The target was an HMA (heavy-metal-associated) domain-containing protein from Prunus, and the sequence used may be just one domain of it. The site was a helix, the loop after it and the neighbouring strands, and the binder was a 113-residue nanobody. Every structure and binding outcome here was computed, and nothing was measured.

Target sequence: MKQKITIEAQIQCDKCRSQAMKIAVAEDGVISVAFQGPNRDKMVITGDGVDAADMAKSLRKKLGYADLVSVEEITEKKA

Starting nanobody: DVQLQASGGGSVQAGGSLRLSCVASQNVSSLNILGWYRQVPGSQRERVALIQGDVIVYAGSVEGRFTISRDNAKNSIYLQMNNLKPEDSAVYYCRATYDRIYWGQGTQVTVSS

Numbering runs sequentially along each chain, not by an antibody scheme. At the start, the binder's CDR2 residues Gln52, Val55 and Val57 lay along the target's helix, covering Ser18, Met21 and Lys22, while Ile33 in CDR1 rested on target Val25, Val30 and Ser32. Framework Arg47 formed a salt bridge with target Asp28. In CDR3, Thr97 hydrogen-bonded to the backbone of target Ile31, and the backbone of Asp99 to target Lys2.

Each candidate was made from the best design so far, the reference, and compared with it. All swaps were in the binder.

## Candidate 1: Leu50

The way I read the prediction, Leu50 to Tyr was a loss for binding. This CDR2 leucine had only grazed target Val25, and with tyrosine the binder could no longer be placed reliably. A large ring may not have fitted so close to the helix. The starting design remained the reference.

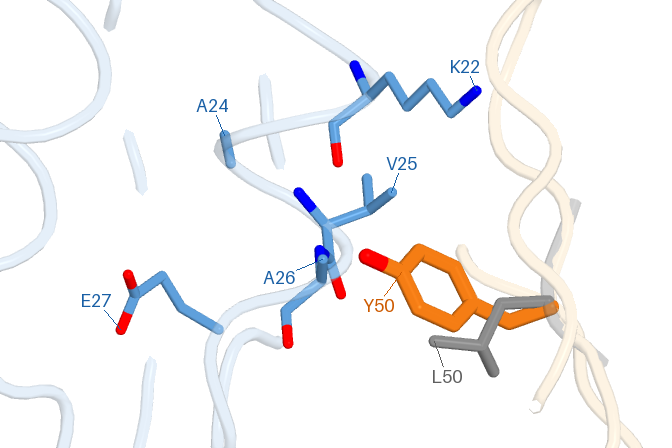
Leu50 to Tyr is laid onto the earlier pose, with the old side chain gray, the new one orange and target Lys22 and Ala24 to Glu27 blue. Dashes in these pictures mark polar contacts in a single prediction; the text goes by what most predictions agree on, which may be fewer bonds.

## Candidate 2: Leu31

With Leu31 to His, the modelled association with the target seemed to hold. Neither side chain made a steady contact from this CDR1 position, which probably explains why a more polar residue mattered so little. The swap was not kept.

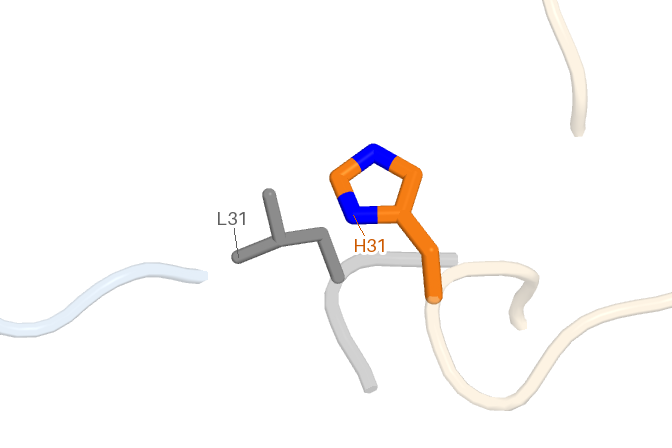
Leu31 to His is shown with no target residue near enough to draw.

## Candidate 3: Ile33 and Thr97

The predicted affinity of the variant with Ile33 to Gln and Thr97 to Ala sank below that of the reference. No dependable bound arrangement emerged. Glutamine put a polar amide where isoleucine had covered target Val25 and Val30, and alanine removed a hydroxyl beside the backbone of target Ile31. Either could have been responsible, and both were dropped.

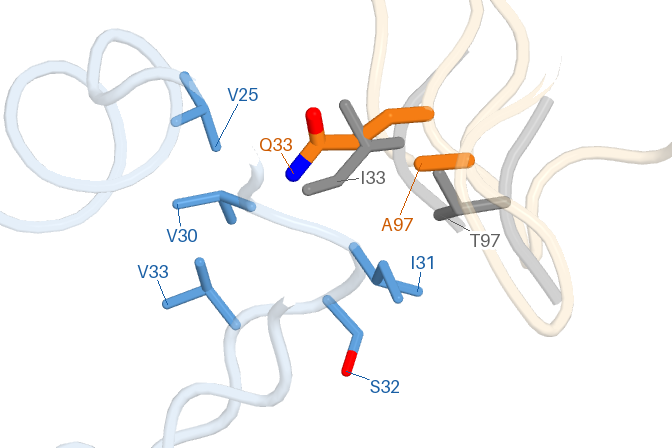
Ile33 to Gln and Thr97 to Ala appear with target Val25, Val30, Ile31, Ser32 and Val33.

## Candidate 4: Arg95 and Asp99

According to the prediction, Arg95 to Ser with Asp99 to Leu made the binder worse at holding the target. In CDR3, Arg95 had merely brushed target Val30, and Asp99 had bonded to target Lys2 through its backbone. The variant's placement was too uncertain to read new contacts from, and the old ones did little to explain the loss. Neither swap was kept.

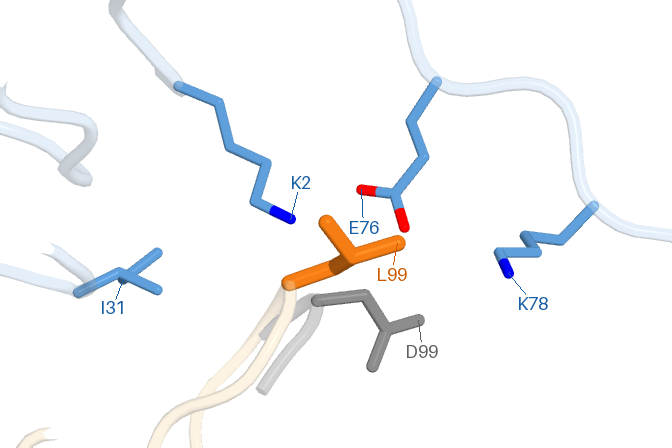
Asp99 to Leu is laid onto the earlier pose beside target Lys2, Ile31, Glu76 and Lys78.

## Candidate 5: Leu50 and Arg100

Here Leu50 to Val and Arg100 to Trp were evaluated, and the result was a tighter predicted binder than the reference. Valine settled against target Val25, which leucine had hardly reached. In CDR3, Arg100 had skimmed target Lys2 and Ile31, whereas tryptophan lay against both and against Asp48.

A compact branched residue plausibly suited the helix surface, while the indole offered a broad face and removed a positive charge near target Lys2. The credit could not be divided, and both swaps went into the new reference.

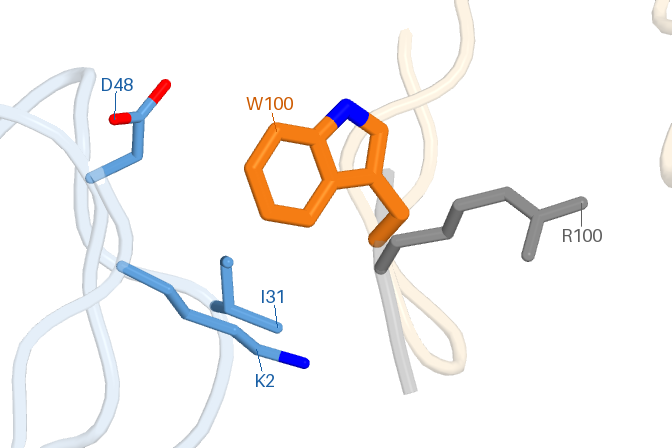
Arg100 to Trp is shown with target Lys2, Ile31 and Asp48.

## Candidate 6: Gln52 and Val57

The computed outcome of Gln52 to Phe with Val57 to Tyr was a greatly destabilized complex. Gln52 had rested on target Met21 and Val25, and Val57 on target Lys22, but the variant had no convincing binding mode. I suspect that the added rings crowded CDR2 against the helix. The reference stayed as it was.

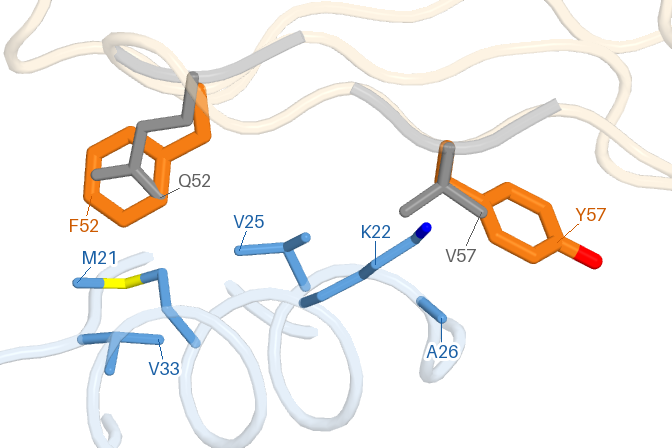
Gln52 to Phe and Val57 to Tyr appear with target Met21, Lys22, Val25, Ala26 and Val33.

## Candidate 7: Thr97 and Asp99

As I see it, Thr97 to Arg with Asp99 to Lys was a large loss for predicted binding. The original residues had hydrogen-bonded to target Ile31 and Lys2, respectively, and without them the nanobody found no trustworthy position. Arginine may have been too long to sit beside the strand, or the added positive charge may have been unwelcome near target Lys2. Both swaps were discarded.

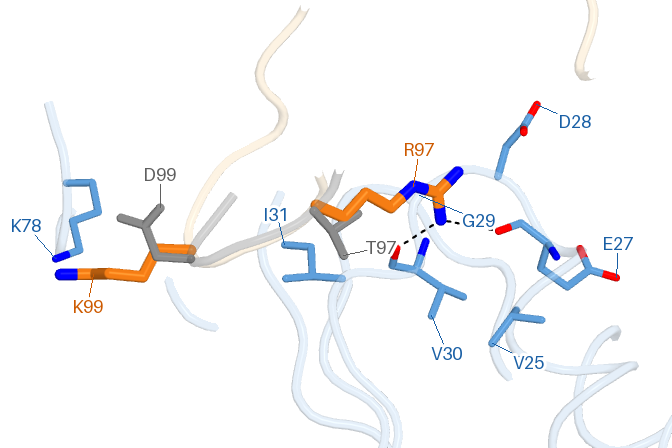
Thr97 to Arg and Asp99 to Lys are shown with target Val25, Glu27 through Ile31, and Lys78.

## Candidate 8: Gln52 and Val55

With Gln52 to Phe and Val55 to Tyr, the modelled association seemed to deteriorate. Phenylalanine kept glutamine's contacts with target Met21 and Val25. Tyrosine still touched target Met21 but gave up Lys22 for Ser18.

Farther away, binder Arg47 lost its salt bridge to target Asp28, and Trp100 traded target Ile31 for Lys78. That suggested a bulkier CDR2 could be accommodated only by disturbing the rest of the interface. The pair was not kept.

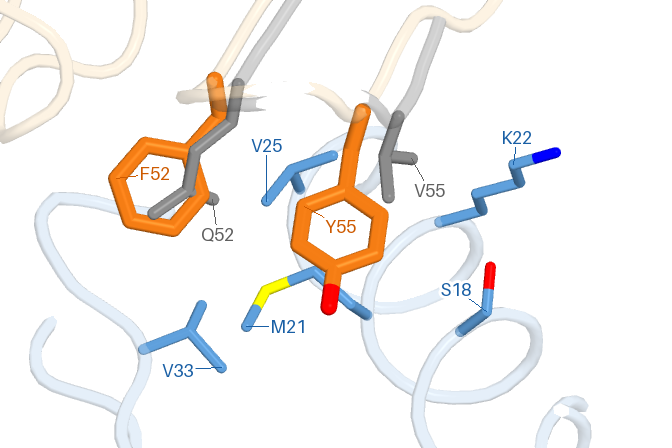
Val55 to Tyr and Gln52 to Phe appear with target Ser18, Met21, Lys22, Val25 and Val33.

## Candidate 9: Gln52 and Val55

The predicted affinity of the variant with Gln52 to His and Val55 to Ile rose above that of the reference. Histidine stayed on target Met21 and Val25, while isoleucine retained target Met21 and Lys22 and also reached Ser18. Modest growth seemed to cover more helix without sacrificing anything, although neither swap was tested alone. Both joined Val50 and Trp100 in the reference.

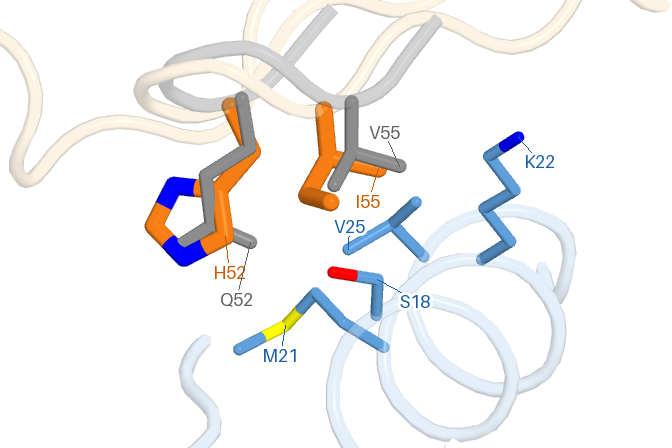
Val55 to Ile and Gln52 to His appear with target Ser18, Met21, Lys22 and Val25.

## Candidate 10: Arg95

According to the prediction, Arg95 to Asn made the binder far worse at holding the target. In the current reference, Arg95 hydrogen-bonded to the backbone of target Asp28. Asparagine can donate hydrogen bonds too, but was probably too short to reach that loop, and no reliable complex emerged. Arginine stayed.

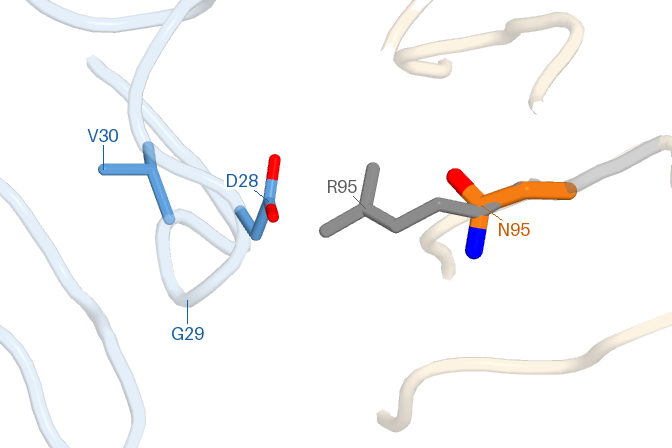
Arg95 to Asn is laid onto the earlier pose beside target Asp28, Gly29 and Val30.

## Candidate 11: Arg95

Next Arg95 to Gly was evaluated, and the result was a much looser predicted binder than the reference. Glycine left no side chain to reach target Asp28, and the binding geometry became uncertain. An empty space or a more flexible CDR3 base could have been the cause. The swap was rejected.

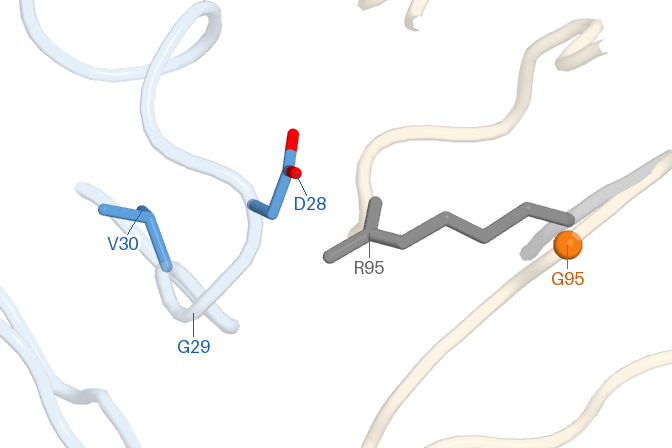
Arg95 to Gly is overlaid on the earlier pose with target Asp28, Gly29 and Val30.

## Candidate 12: Val57

The computed outcome of Val57 to Glu was a less stable complex. Valine had leaned on target Lys22. Despite its opposite charge, glutamate formed no salt bridge and scarcely met that lysine, while binder Trp100 lost target Ile31 and Asp48. The useful surface of Lys22 was probably its hydrocarbon stem, which valine suits better. Val57 was retained.

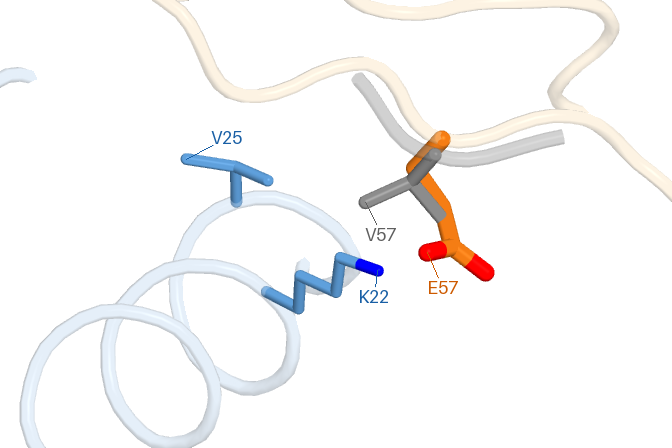
Val57 to Glu is shown with target Lys22 and Val25.

## Candidate 13: Ile33 and His52

To my eye, Ile33 to Trp with His52 to Tyr was a heavy loss for predicted binding. Ile33 had covered target Val25 and Val30, and His52 target Met21 and Val25. The variant could not be positioned with any certainty. Since both residues converged on Val25, enlarging them together may have overfilled that space. Neither swap was carried forward.

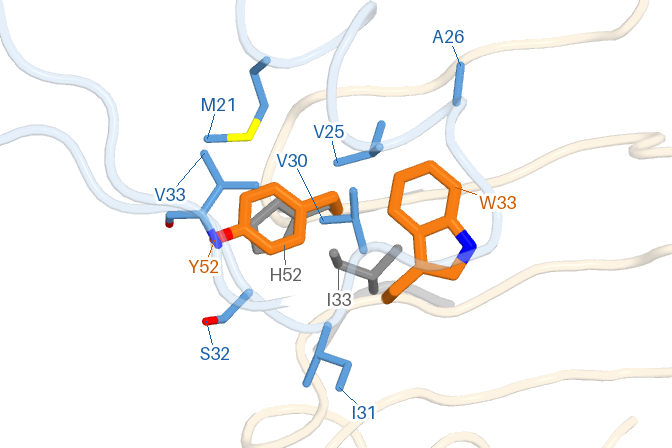
Ile33 to Trp and His52 to Tyr are laid onto the earlier pose with target Met21, Val25, Ala26 and Val30 through Val33.

## Candidate 14: Arg95

With Arg95 to Tyr, the modelled association seemed to hold. The hydrogen bond to target Asp28 disappeared, tyrosine only brushed target Val25, and binder Trp100 lost target Ile31, so the contacts alone did not explain the tie. Set beside asparagine and glycine, it suggested that a large side chain mattered more here than that particular bond. The reference kept arginine.

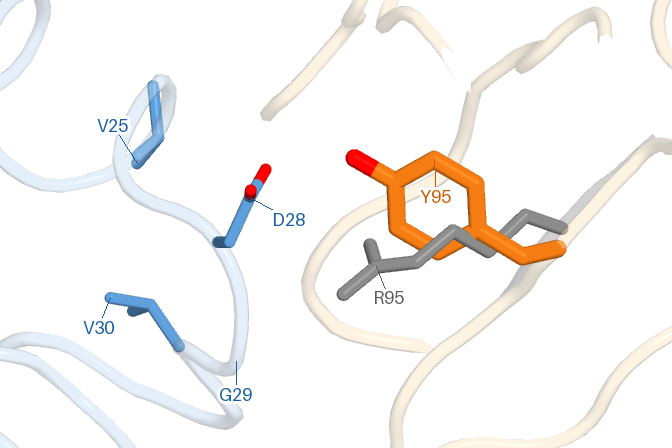
Arg95 to Tyr appears with target Val25, Asp28, Gly29 and Val30.

## Candidate 15: Thr97

The Thr97 to Ser variant's predicted affinity rose above that of the reference. Serine, like threonine, sat against target Ile31 and hydrogen-bonded to its backbone. Elsewhere, binder Asn32 gained contact with target Ser32, while Trp100 lost target Ile31 and Asp48.

Dropping a methyl group while keeping the hydroxyl may have let the loops settle more comfortably on the strand, though this mixed exchange of contacts gave no clear explanation. Ser97 entered the reference.

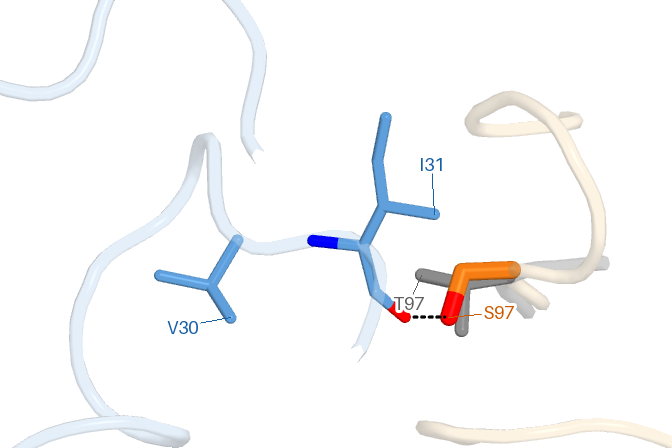
Thr97 to Ser is shown with target Val30 and Ile31.

## Candidate 16: Val28 and Asp99

According to the prediction, Val28 to Ile with Asp99 to Val made the binder no better or worse at holding the target. Position 28 in CDR1 had no lasting contact either way. Val99 kept the backbone bond to target Lys2 and removed a negative charge near target Glu76. Binder Asn32 exchanged its contact with target Ser32 for a hydrogen bond to the Ile31 backbone. Relieving the like-charge pairing brought no evident benefit in this combination, and the reference stood.

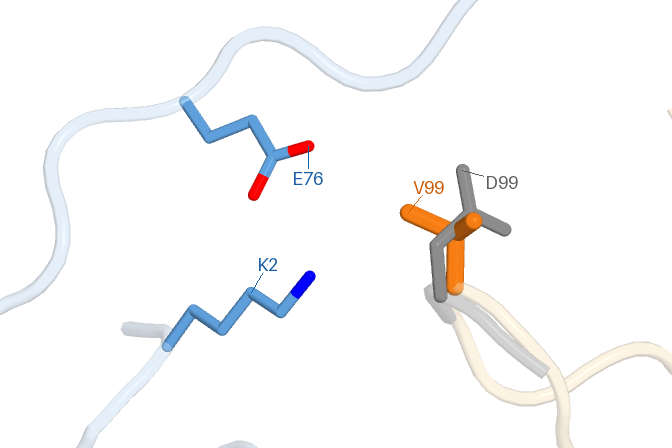
Asp99 to Val is shown with target Lys2 and Glu76.

## The resulting design

The best design was candidate 15, carrying Leu50 to Val, Gln52 to His, Val55 to Ile, Thr97 to Ser and Arg100 to Trp. It was predicted to bind far better than the start, with a confidently modelled interface.

Final nanobody: DVQLQASGGGSVQAGGSLRLSCVASQNVSSLNILGWYRQVPGSQRERVAVIHGDIIVYAGSVEGRFTISRDNAKNSIYLQMNNLKPEDSAVYYCRASYDWIYWGQGTQVTVSS

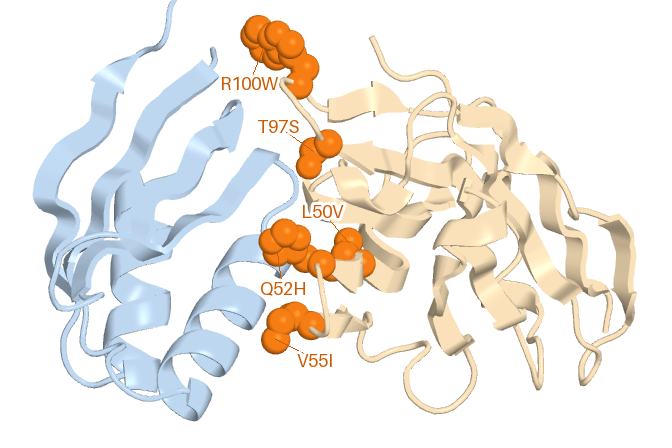
The final complex shows the target in pale blue, the binder in pale orange and the side chains that differ from the start as orange spheres.

Along the target's helix, from Ser18 to Val25, the predictions favored moderately sized, mostly nonpolar binder residues: Ile33, Val50, His52, Ile55 and Val57. Every candidate that put Phe, Tyr or Trp at these positions fared worse, although most were double swaps. Glutamate opposite target Lys22 was also disfavored.

At the target's loop, they favored a large residue at binder position 95, with Arg and Tyr comparable and Asn and Gly best avoided. In the final model, Arg95 bonded to the backbones of target Asp28 and Val30, supported by hydrogen bonds from framework Tyr37 to target Asp28 and from Arg47 to the target Ala26 backbone.

At the strands, they favored a small hydroxyl residue at binder position 97, facing target Ile31, and disfavored the pairs containing Ala or Arg there. Position 99 bonded through its backbone, while a broad Trp100 against target Lys2 was favored together with Val50. Overall, the predictions favored compact packing on the helix and hydrogen bonds to the target's exposed backbone, with bulk placed at binder positions 95 and 100.